# Fitting a nanobody to a zinc-dependent hydrolase

The surface this nanobody covers on its target, a zinc-dependent hydrolase, is built mostly from loops, with a few helical residues and a little strand. It includes an acidic, glycine-rich loop, a cluster of histidines and aspartates, and a spread of aromatic and aliphatic side chains.

Target sequence: MTSKSRYQVCERVYAVGGDDITGGGDCCIYLVDCNSELLLIDAGVGRNTGRMMDLIGSLGFNPVSISTLILTHAHIDHIGGAKEVRDRTGCVVIAHRMDLDPIENGGSVTGSDLYGVRYDPVKVDRVIEGRSETFRCGDLDLLCIHTPGHTPGSISILIEVEGEKVLFGQDIHGPFFPELGSDLSLWRSSMHRLLELEADILCEGHFGVYYGKEEVRRYIEGYLTYYS

Starting nanobody, a VHH of 121 residues: QVQLVETGGGLVQPGGSLRLSCTASGFLFHNSEMNWVRQAPGKGLEWLSSISSQQSYTTYADSVKGRFTISRDNAKNTLYLQMNSLQPDDTAVYFCARSPGQFRFLYFDYWGQGTQVTVSS

The predicted pose of the binder on its target:
């Protein structure tokens, strides 16, 4: 990778997993350069961890410098690789209380059966209990916001890089299945909370990256209208 | 508002070829996995093929593997299906459809209205 990488989202932020990166079945996986440490946001379905790590290496980073893994919610395409990532890096795993049980113990709400894969559970080292919590990765503050609706324990992450607010929203588009723990009313409240952040960049869990406050607002408002 | 519009259907003789197009608007086409699905007369829906957002992978149902080729042009917001060696049992309405983000094996969140393909002597 000798030219500007097609994987770079913005300063310090890279897309290192997903549909056209690590293979079908993975959510979008984001890597954040925290200056000598790395943050990974979600871990894919669990079939492509080696490919993801090779890509991280090719971008000039050491994959074992991943010190923090945030699991945004307890669906298999986000948590499936988490045990392998933790085993290979020794990272601290962070998740919200309301999704803790399926992350640590598995179960039908992960959707693993629907994907046709076996889930290897992972222990969570830091549990977010409330509406928000700030963690430190290297020189960056990670504001983790409880944004329930897609799952009971869904979180969104906000960082600020060079004056720009970067929001990792993941699966704010849905879908919503009550049997998987979805709640559309909670989701609507969460989306209004996210709109108030006025993020400059949205890193989405399946539909890529949206640039500019207006584009981010239109994306979120578009889904509020779609599910109205 | 999302629109998917299929074109290129028609009447073709057995053994013939046909190329379907699907033009997309109202969403970021280049960020979406796209699919072809068909419905033969009196039958249910049959998934045929998928293509990833940046064309890194394609998949095919066994019934069309080797005869059909999915492709896309992200600059034109257009999905294609090249159909070769067509047989009478390929007669169907052909739809393009967008995969959802998760659980893409269960449903498609946007559908076109379809284009008729008839394979007949």
């Amino acid at each position: 990778m000798t030219s500007k990488s097609r994987y770079q989202v913005c300063e310090r932020v890279y897309a290192v997993g997903g549909d056209d990166i690590t293979g079908g079945g993975d959510c979008c996986i984001y890597l954040v350069d925290c200056n000598s440490e790395l943050l990974l946001i979600d871990a894919g379905v669990g079939r492509n961890t080696g490919r993801m790590m090779d890509l991280i290496g090719s971008l000039g980073f050491n994959p074992v410098s991943i010190s923090t893994l945030i699991l945004t919610h307890a669906h298999i395409d986000h948590i499936g690789g988490a045990k392998e990532v933790r085993d290979r890096t020794g990272c601290v795993v962070i998740a919200h209380r309301m999704d803790l049980d399926p992350i640590e113990n598995g179960g039908s709400v992960t959707g693993s059966d629907l994907y046709g894969v076996r889930y290897d559970p992972v222990k969570v080292d830091r549990v977010i209990e409330g509406r928000s919590e700030t963690f430190r990765c290297g020189d960056l503050d990670l504001l983790c916001i409880h944004t329930p609706g897609h799952t009971p324990g869904s979180i969104s992450i906000l960082i600020e890089v060079e004056g720009e607010k970067v929001l990792f929203g993941q699966d704010i588009h849905g879908p919503f299945f009550p049997e998987l723990g979805s709640d559309l009313s909670l989701w609507r409240s969460s989306m209004h909370r996210l709109l108030e952040l006025e993020a400059d960049i949205l890193c989405e869990g399946h539909f890529g990256v949206y640039y500019g406050k207006e584009e981010v607002r239109r994306y979120i408002e578009g889904y509020l209208t779609y599910y109205s | 508002q999302v629109q998917l519009v299929e074109t290129g259907g028609g009447l073709v003789q057995p053994g013939g070829s046909l190329r379907l197009s699907c033009t997309a608007s109202g969403f970021l086409f280049h960020n979406s996995e796209m699919n072809w699905v068909r419905q033969a007369p009196g039958k249910g829906l049959e998934w045929l093929s998928s293509i990833s957002s940046q064309q890194s992978y394609t998949t095919y149902a066994d019934s069309v593997k080797g005869r059909f080729t999915i492709s896309r042009d992200n600059a034109k917001n257009t999905l294609y299906l090249q159909m070769n060696s067509l047989q009478p049992d390929d007669t169907a309405v052909y739809f393009c459809a967008r995969s959802p983000g998760q659980f893409r094996f269960l449903y498609f969140d946007y559908w076109g209205q379809g284009t008729q393909v008839t394979v007949s002597s």

All structures and mutation effects here come from computation, not from experiment. Residues are numbered sequentially along each chain rather than by an antibody scheme, and CDR1, CDR2 and CDR3 are the nanobody's binding loops. Every mutation is in the nanobody, and each mutant is compared with the parent sequence, meaning the best design up to that point.

## 1. N31G and G101P

Combining N31G in CDR1 with G101P in CDR3 gives a poorer predicted binder. In the parent, N31 rests against target F207 and hydrogen-bonds to its backbone, while the backbone of G101 bonds to target H206.

The mutant cannot be placed reliably on the target, so its contacts are unknown. Glycine removes the side chain at 31 and proline restricts the backbone at 101, and either could be responsible.

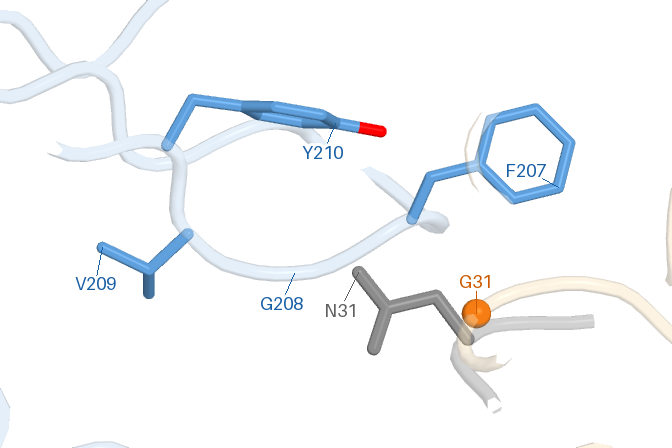
N31G beside target F207, G208, V209 and Y210, with the old side chain in gray, the new residue in orange and the target in blue. Each close-up shows one of several predicted models, with close polar atoms joined by dashes; the text follows the consensus of the predictions, so the two can differ.

## 2. L28I and S53H

L28I in CDR1 and S53H in CDR2 together make a poorer predicted binder. L28 normally lies against target Y210, and S53 uses both backbone and side chain to hydrogen-bond with target D19 and D20. No dependable complex emerges for the mutant. Histidine may be too large for the serine's place on the acidic loop, though its effect cannot be separated from that of isoleucine.

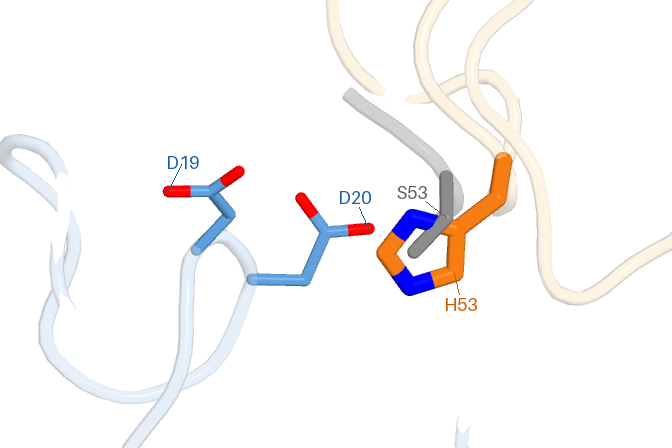
S53H with target D19 and D20.

## 3. R98M

With R98M, at the base of CDR3, the nanobody is a poorer predicted binder. The arginine leans on target F207 and hydrogen-bonds to target Y223. Methionine keeps a long, flexible chain but lacks the charged, hydrogen-donating tip. That tip probably matters, although the mutant's placement is too uncertain to confirm it.

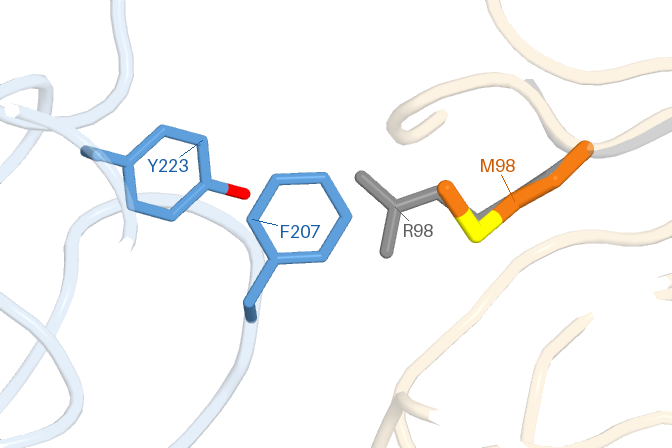
R98M laid onto the parent's pose, with target F207 and Y223.

## 4. S56K

The CDR2 mutation S56K yields a better predicted binder. Like serine, the lysine sits against target D20 and bonds to it through the backbone. It trades serine's side-chain bond to D20 for one to the backbone of target I21.

Nearby, nanobody S52 settles against target D19 and D20, and nanobody Y57 against D20. The nanobody also loses the bonds from S53 to D20 and the salt bridge from R104 to D19. A positive charge plausibly suits this acidic loop, though the lysine forms no salt bridge itself. S56K joins the parent sequence.

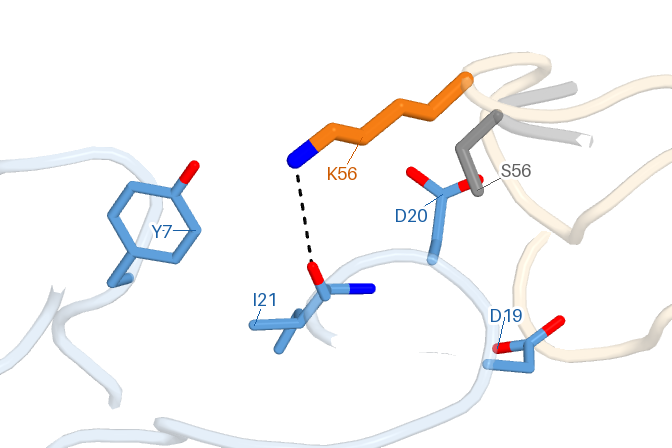
S56K with target Y7, D19, D20 and I21.

## 5. G101A

G101A in CDR3 produces a much poorer predicted binder. In the current parent, the glycine only grazes target H173, H206 and F207, yet one added methyl group leaves the nanobody without a credible placement. Alongside the earlier proline mutant, this suggests that the position needs either glycine's small size or its backbone freedom.

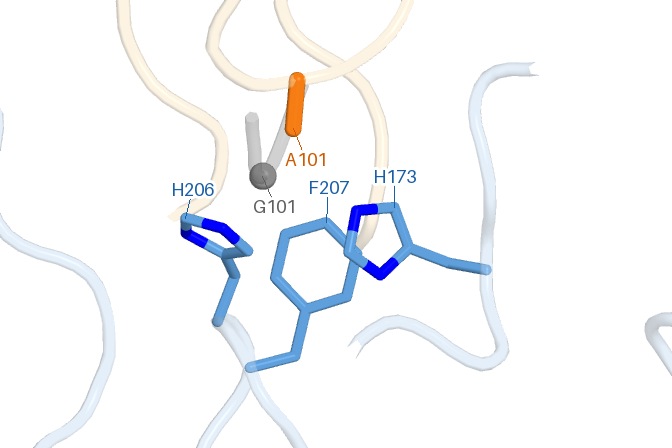
G101A with target H173, H206 and F207.

## 6. L28P and K56S

Pairing L28P in CDR1 with the CDR2 reversion K56S leaves predicted binding about unchanged. Proline lies against target Y210 as leucine does, and serine recovers its side-chain bond to target D20 while giving up the one to I21. Nanobody N31 gains a hydrogen bond to target Y210, and the salt bridge from R104 to target D19 returns.

Since lysine outperforms serine in mutant 4, proline may be making up for its loss. The parent sequence keeps L28 and K56.

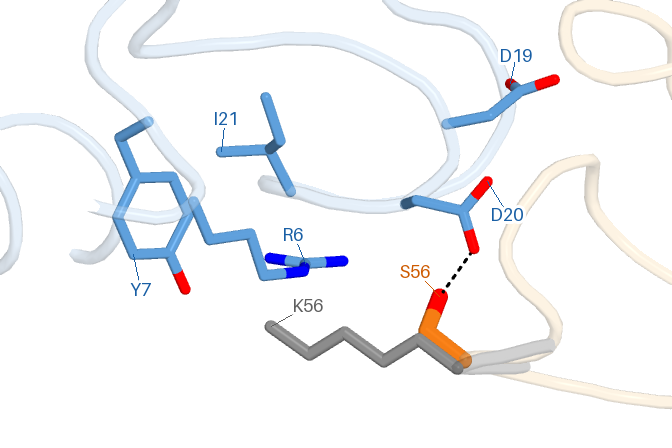
K56S with target R6, Y7, D19, D20 and I21.

## 7. Y57N and L106W

The mutant carrying Y57N in CDR2 and L106W in CDR3 is a far poorer predicted binder. Y57 covers target D19 and D20 and bonds to the backbone of I21, while L106 makes a hydrophobic contact with target L114. Asparagine may be too short to replace the tyrosine, or tryptophan too bulky for the leucine's space. Without a reliable model of the complex, both explanations remain open.

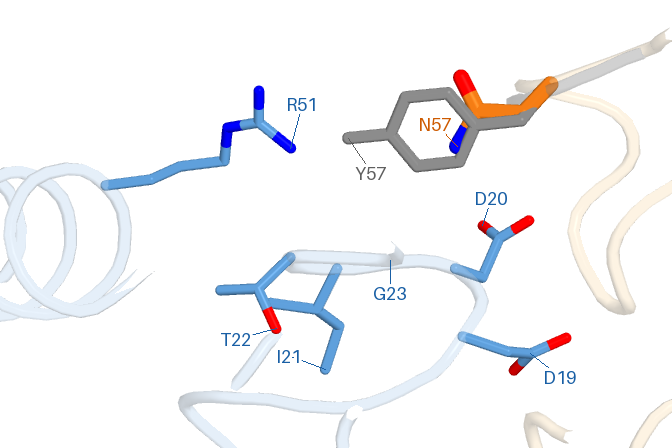
Y57N laid onto the parent's pose, with target D19 through G23 and R51.

## 8. Y57I and F103M

Y57I in CDR2 plus F103M in CDR3 makes a much poorer predicted binder. In the parent, F103 nestles among target L114, Y115, P175, F177 and L180, and its backbone bonds to Y115.

The mutant's position is unresolved. Methionine may fill this hydrophobic patch less well than a flat ring, and isoleucine lacks the ring and hydroxyl that Y57 brings to the acidic loop. Neither mutation is tested alone.

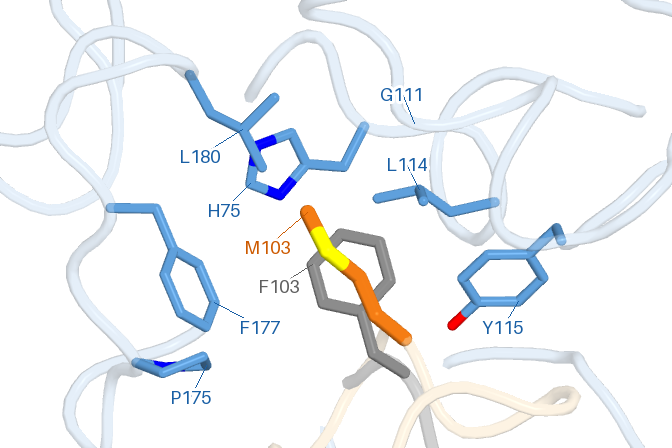
F103M with target residues including L114, Y115, P175, F177 and L180.

## 9. S52K and F105M

A far poorer predicted binder results from S52K in CDR2 and F105M in CDR3. S52 tucks against target D19 and D20 and hydrogen-bonds to D20, while F105 touches target Y115. The new contacts cannot be trusted. Lysine's charge should suit the aspartates, but it may not fit where serine does, and losing the ring at 105 could also contribute.

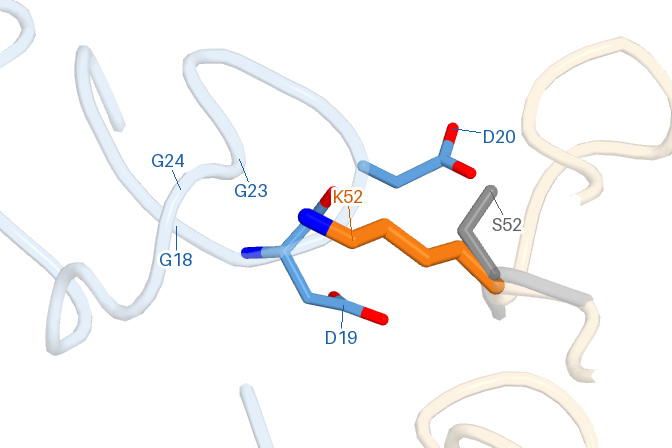
S52K laid onto the parent's pose, with target G18, D19, D20, G23 and G24.

## 10. R104S and L106T

Two CDR3 mutations, R104S and L106T, give a much poorer predicted binder. R104 only skims target G24 and G25, and L106 meets target L114. The mutant finds no convincing position. Threonine is a shorter, more polar partner for L114, and serine removes a positive charge near the acidic loop, so either change might explain the drop.

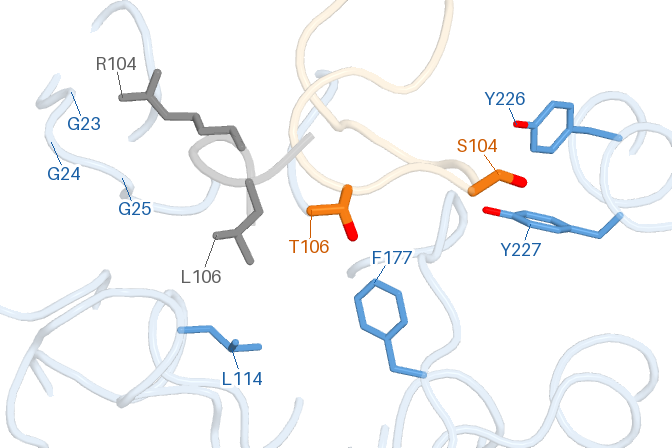
R104S and L106T laid onto the parent's pose, with target residues including G24, G25, L114 and F177.

## 11. S99F

S99F in CDR3 is a poorer predicted binder. The serine makes only glancing contact with target F207, and the mutant has no well-defined complex, so contacts do not explain the result. A large ring here might disturb the shape of CDR3 itself.

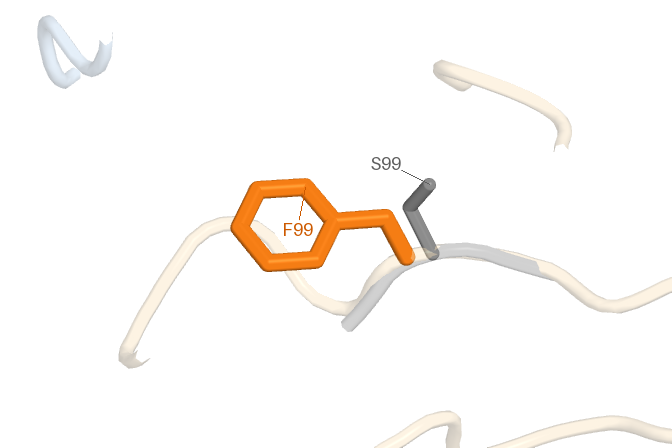
S99F, with no target residue close enough to be drawn.

## 12. Q102L

Q102L in CDR3 gives a much better predicted binder. The glutamine reaches into the target's polar cluster, hydrogen-bonding to H75, D77 and H150 and pressing against H75, D77 and H206. Leucine gives up those bonds and rests against target H75 and Y115.

Elsewhere, nanobody Y57 gains a bond to target R51, P100 meets target P175, and R104 meets target G25. K56 loses its bond to target I21, and F103 loses its contacts with target Y115.

Burying an amide costs its hydrogen bonds to water, so a nonpolar side chain against these rings may be the better bargain. Q102L enters the parent sequence alongside S56K.

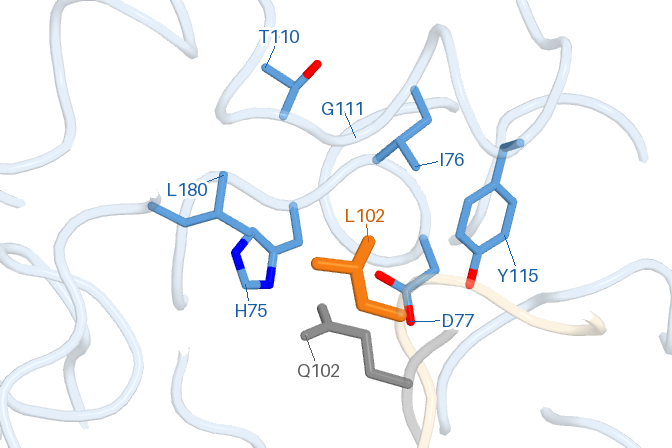
Q102L with target residues including H75, D77, Y115 and L180.

## 13. K56I and Y110W

With K56I in CDR2 and Y110W in CDR3, the design is a far poorer predicted binder. Isoleucine keeps the backbone bond and packing with target D20, and it removes a positive charge close to target R6. Tryptophan stays against target Y226 and hydrogen-bonds to it, replacing the tyrosine's bond to target Y223.

Nanobody S53 regains its bonds to target D20, but that aspartate loses packing from S52 and a backbone bond from Q55. R104 also leaves target G25. Lysine's charge may help near the acidic loop despite R6, though the tryptophan could equally be at fault.

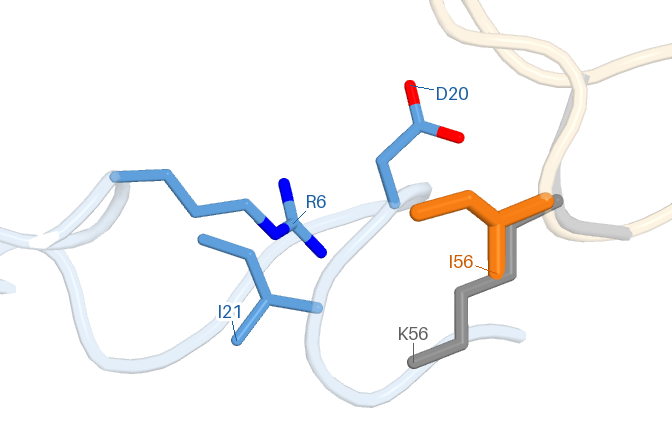
K56I with target R6, D20 and I21.

## 14. S32I

The CDR1 mutation S32I makes a much poorer predicted binder. Serine hardly reaches target F207, whereas isoleucine sits against it. Meanwhile, the hydrogen bonds from Y57 to target R51 and from Y110 to target Y223 disappear. The extra bulk may shift the nanobody, gaining a local contact at the expense of those in other loops.

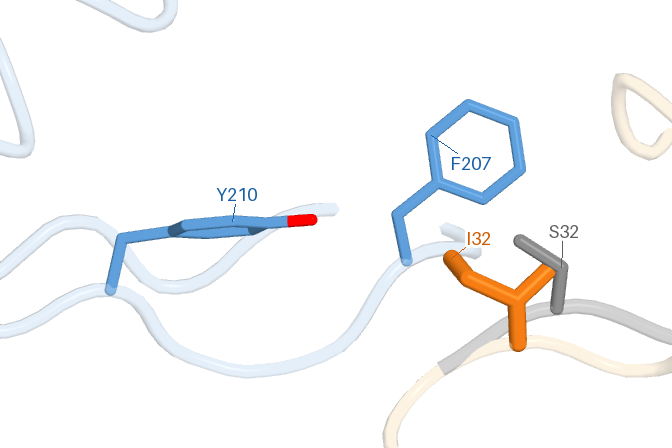
S32I with target F207 and Y210.

## 15. S52R and K56H

S52R and K56H, both in CDR2, add up to a far poorer predicted binder. In the parent, both positions lie against target D20 and hydrogen-bond to it, while the mutant cannot be positioned with any certainty. As in mutant 9, a long basic residue at 52 may crowd the acidic loop, but in both cases a second mutation clouds the reading.

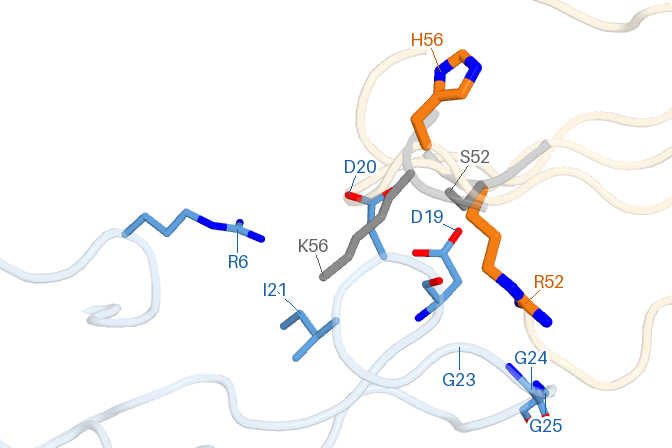
S52R and K56H laid onto the parent's pose, with target residues including R6, D19, D20 and I21.

## 16. S53T

S53T in CDR2 leads to a much poorer predicted binder. The serine bonds to target D19 through both its backbone and its hydroxyl. Threonine retains a hydroxyl, yet no reliable complex forms in the model. Together with the histidine in mutant 2, this points to a site with little room for anything larger than serine.

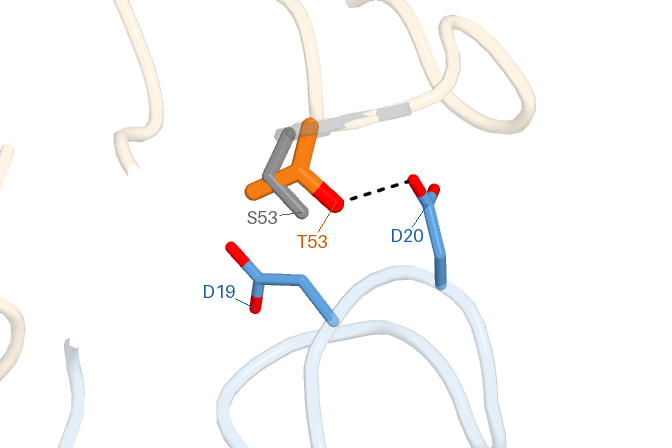
S53T with target D19 and D20.

## 17. L28P and Q55G

Combining L28P in CDR1 with Q55G in CDR2 gives a better predicted binder. Proline keeps the contact with target Y210, and glycine keeps the backbone bond to target D20, so these contacts do not account for the gain. Proline might stiffen CDR1, which would fit mutant 6, and glycine might ease the CDR2 turn. Both mutations are kept, and neither can take sole credit.

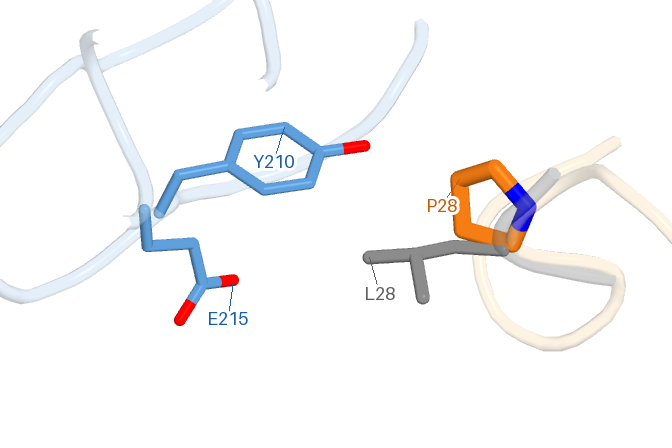
L28P with target Y210 and E215.

## The resulting design

The best design is mutant 17, which carries L28P, Q55G, S56K and Q102L. It is a much better predicted binder than the starting nanobody, and its interface is modelled with confidence.

Final sequence: QVQLVETGGGLVQPGGSLRLSCTASGFPFHNSEMNWVRQAPGKGLEWLSSISSQGKYTTYADSVKGRFTISRDNAKNTLYLQMNSLQPDDTAVYFCARSPGLFRFLYFDYWGQGTQVTVSS

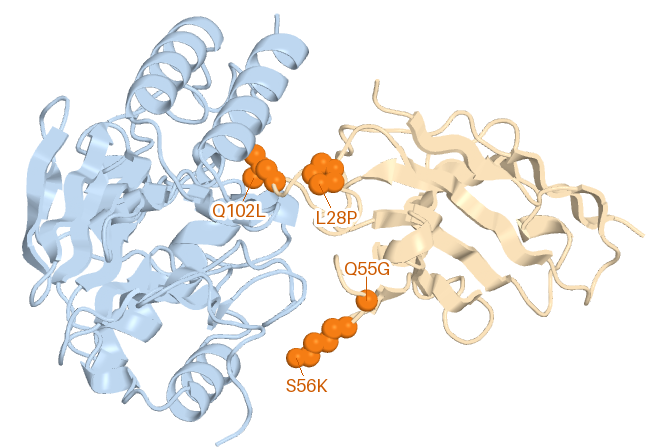
The whole final complex, with the target in pale blue, the nanobody in pale orange and the side chains that differ from the start as orange spheres.

## What this target wants from a binder

At the target's acidic loop, the predictions favor a close-fitting CDR2 that hydrogen-bonds to D19 and D20, largely through its backbone. That means small serines at nanobody positions 52 and 53, lysine at 56, and a tyrosine at 57 that reaches target I21 and R51.

In CDR3, they favor hydrophobic side chains. The clearest preference is leucine over glutamine at 102, against target H75 and Y115. F103, L106 and Y107 cover the patch formed by target L114, P175, F177 and L180, although none is tested alone. Arginine is preferred at 98, where it spans target F207 and Y223. Around this core, P28 and N31 meet target Y210, and Y110 meets target Y226. Proline at 28 and glycine at 55 are favored as a pair.

The predictions disfavor added bulk at nanobody S32, S53, S99 and G101, and probably at S52. Several of these residues scarcely touch the target, but the apparent space beside them is best left unfilled.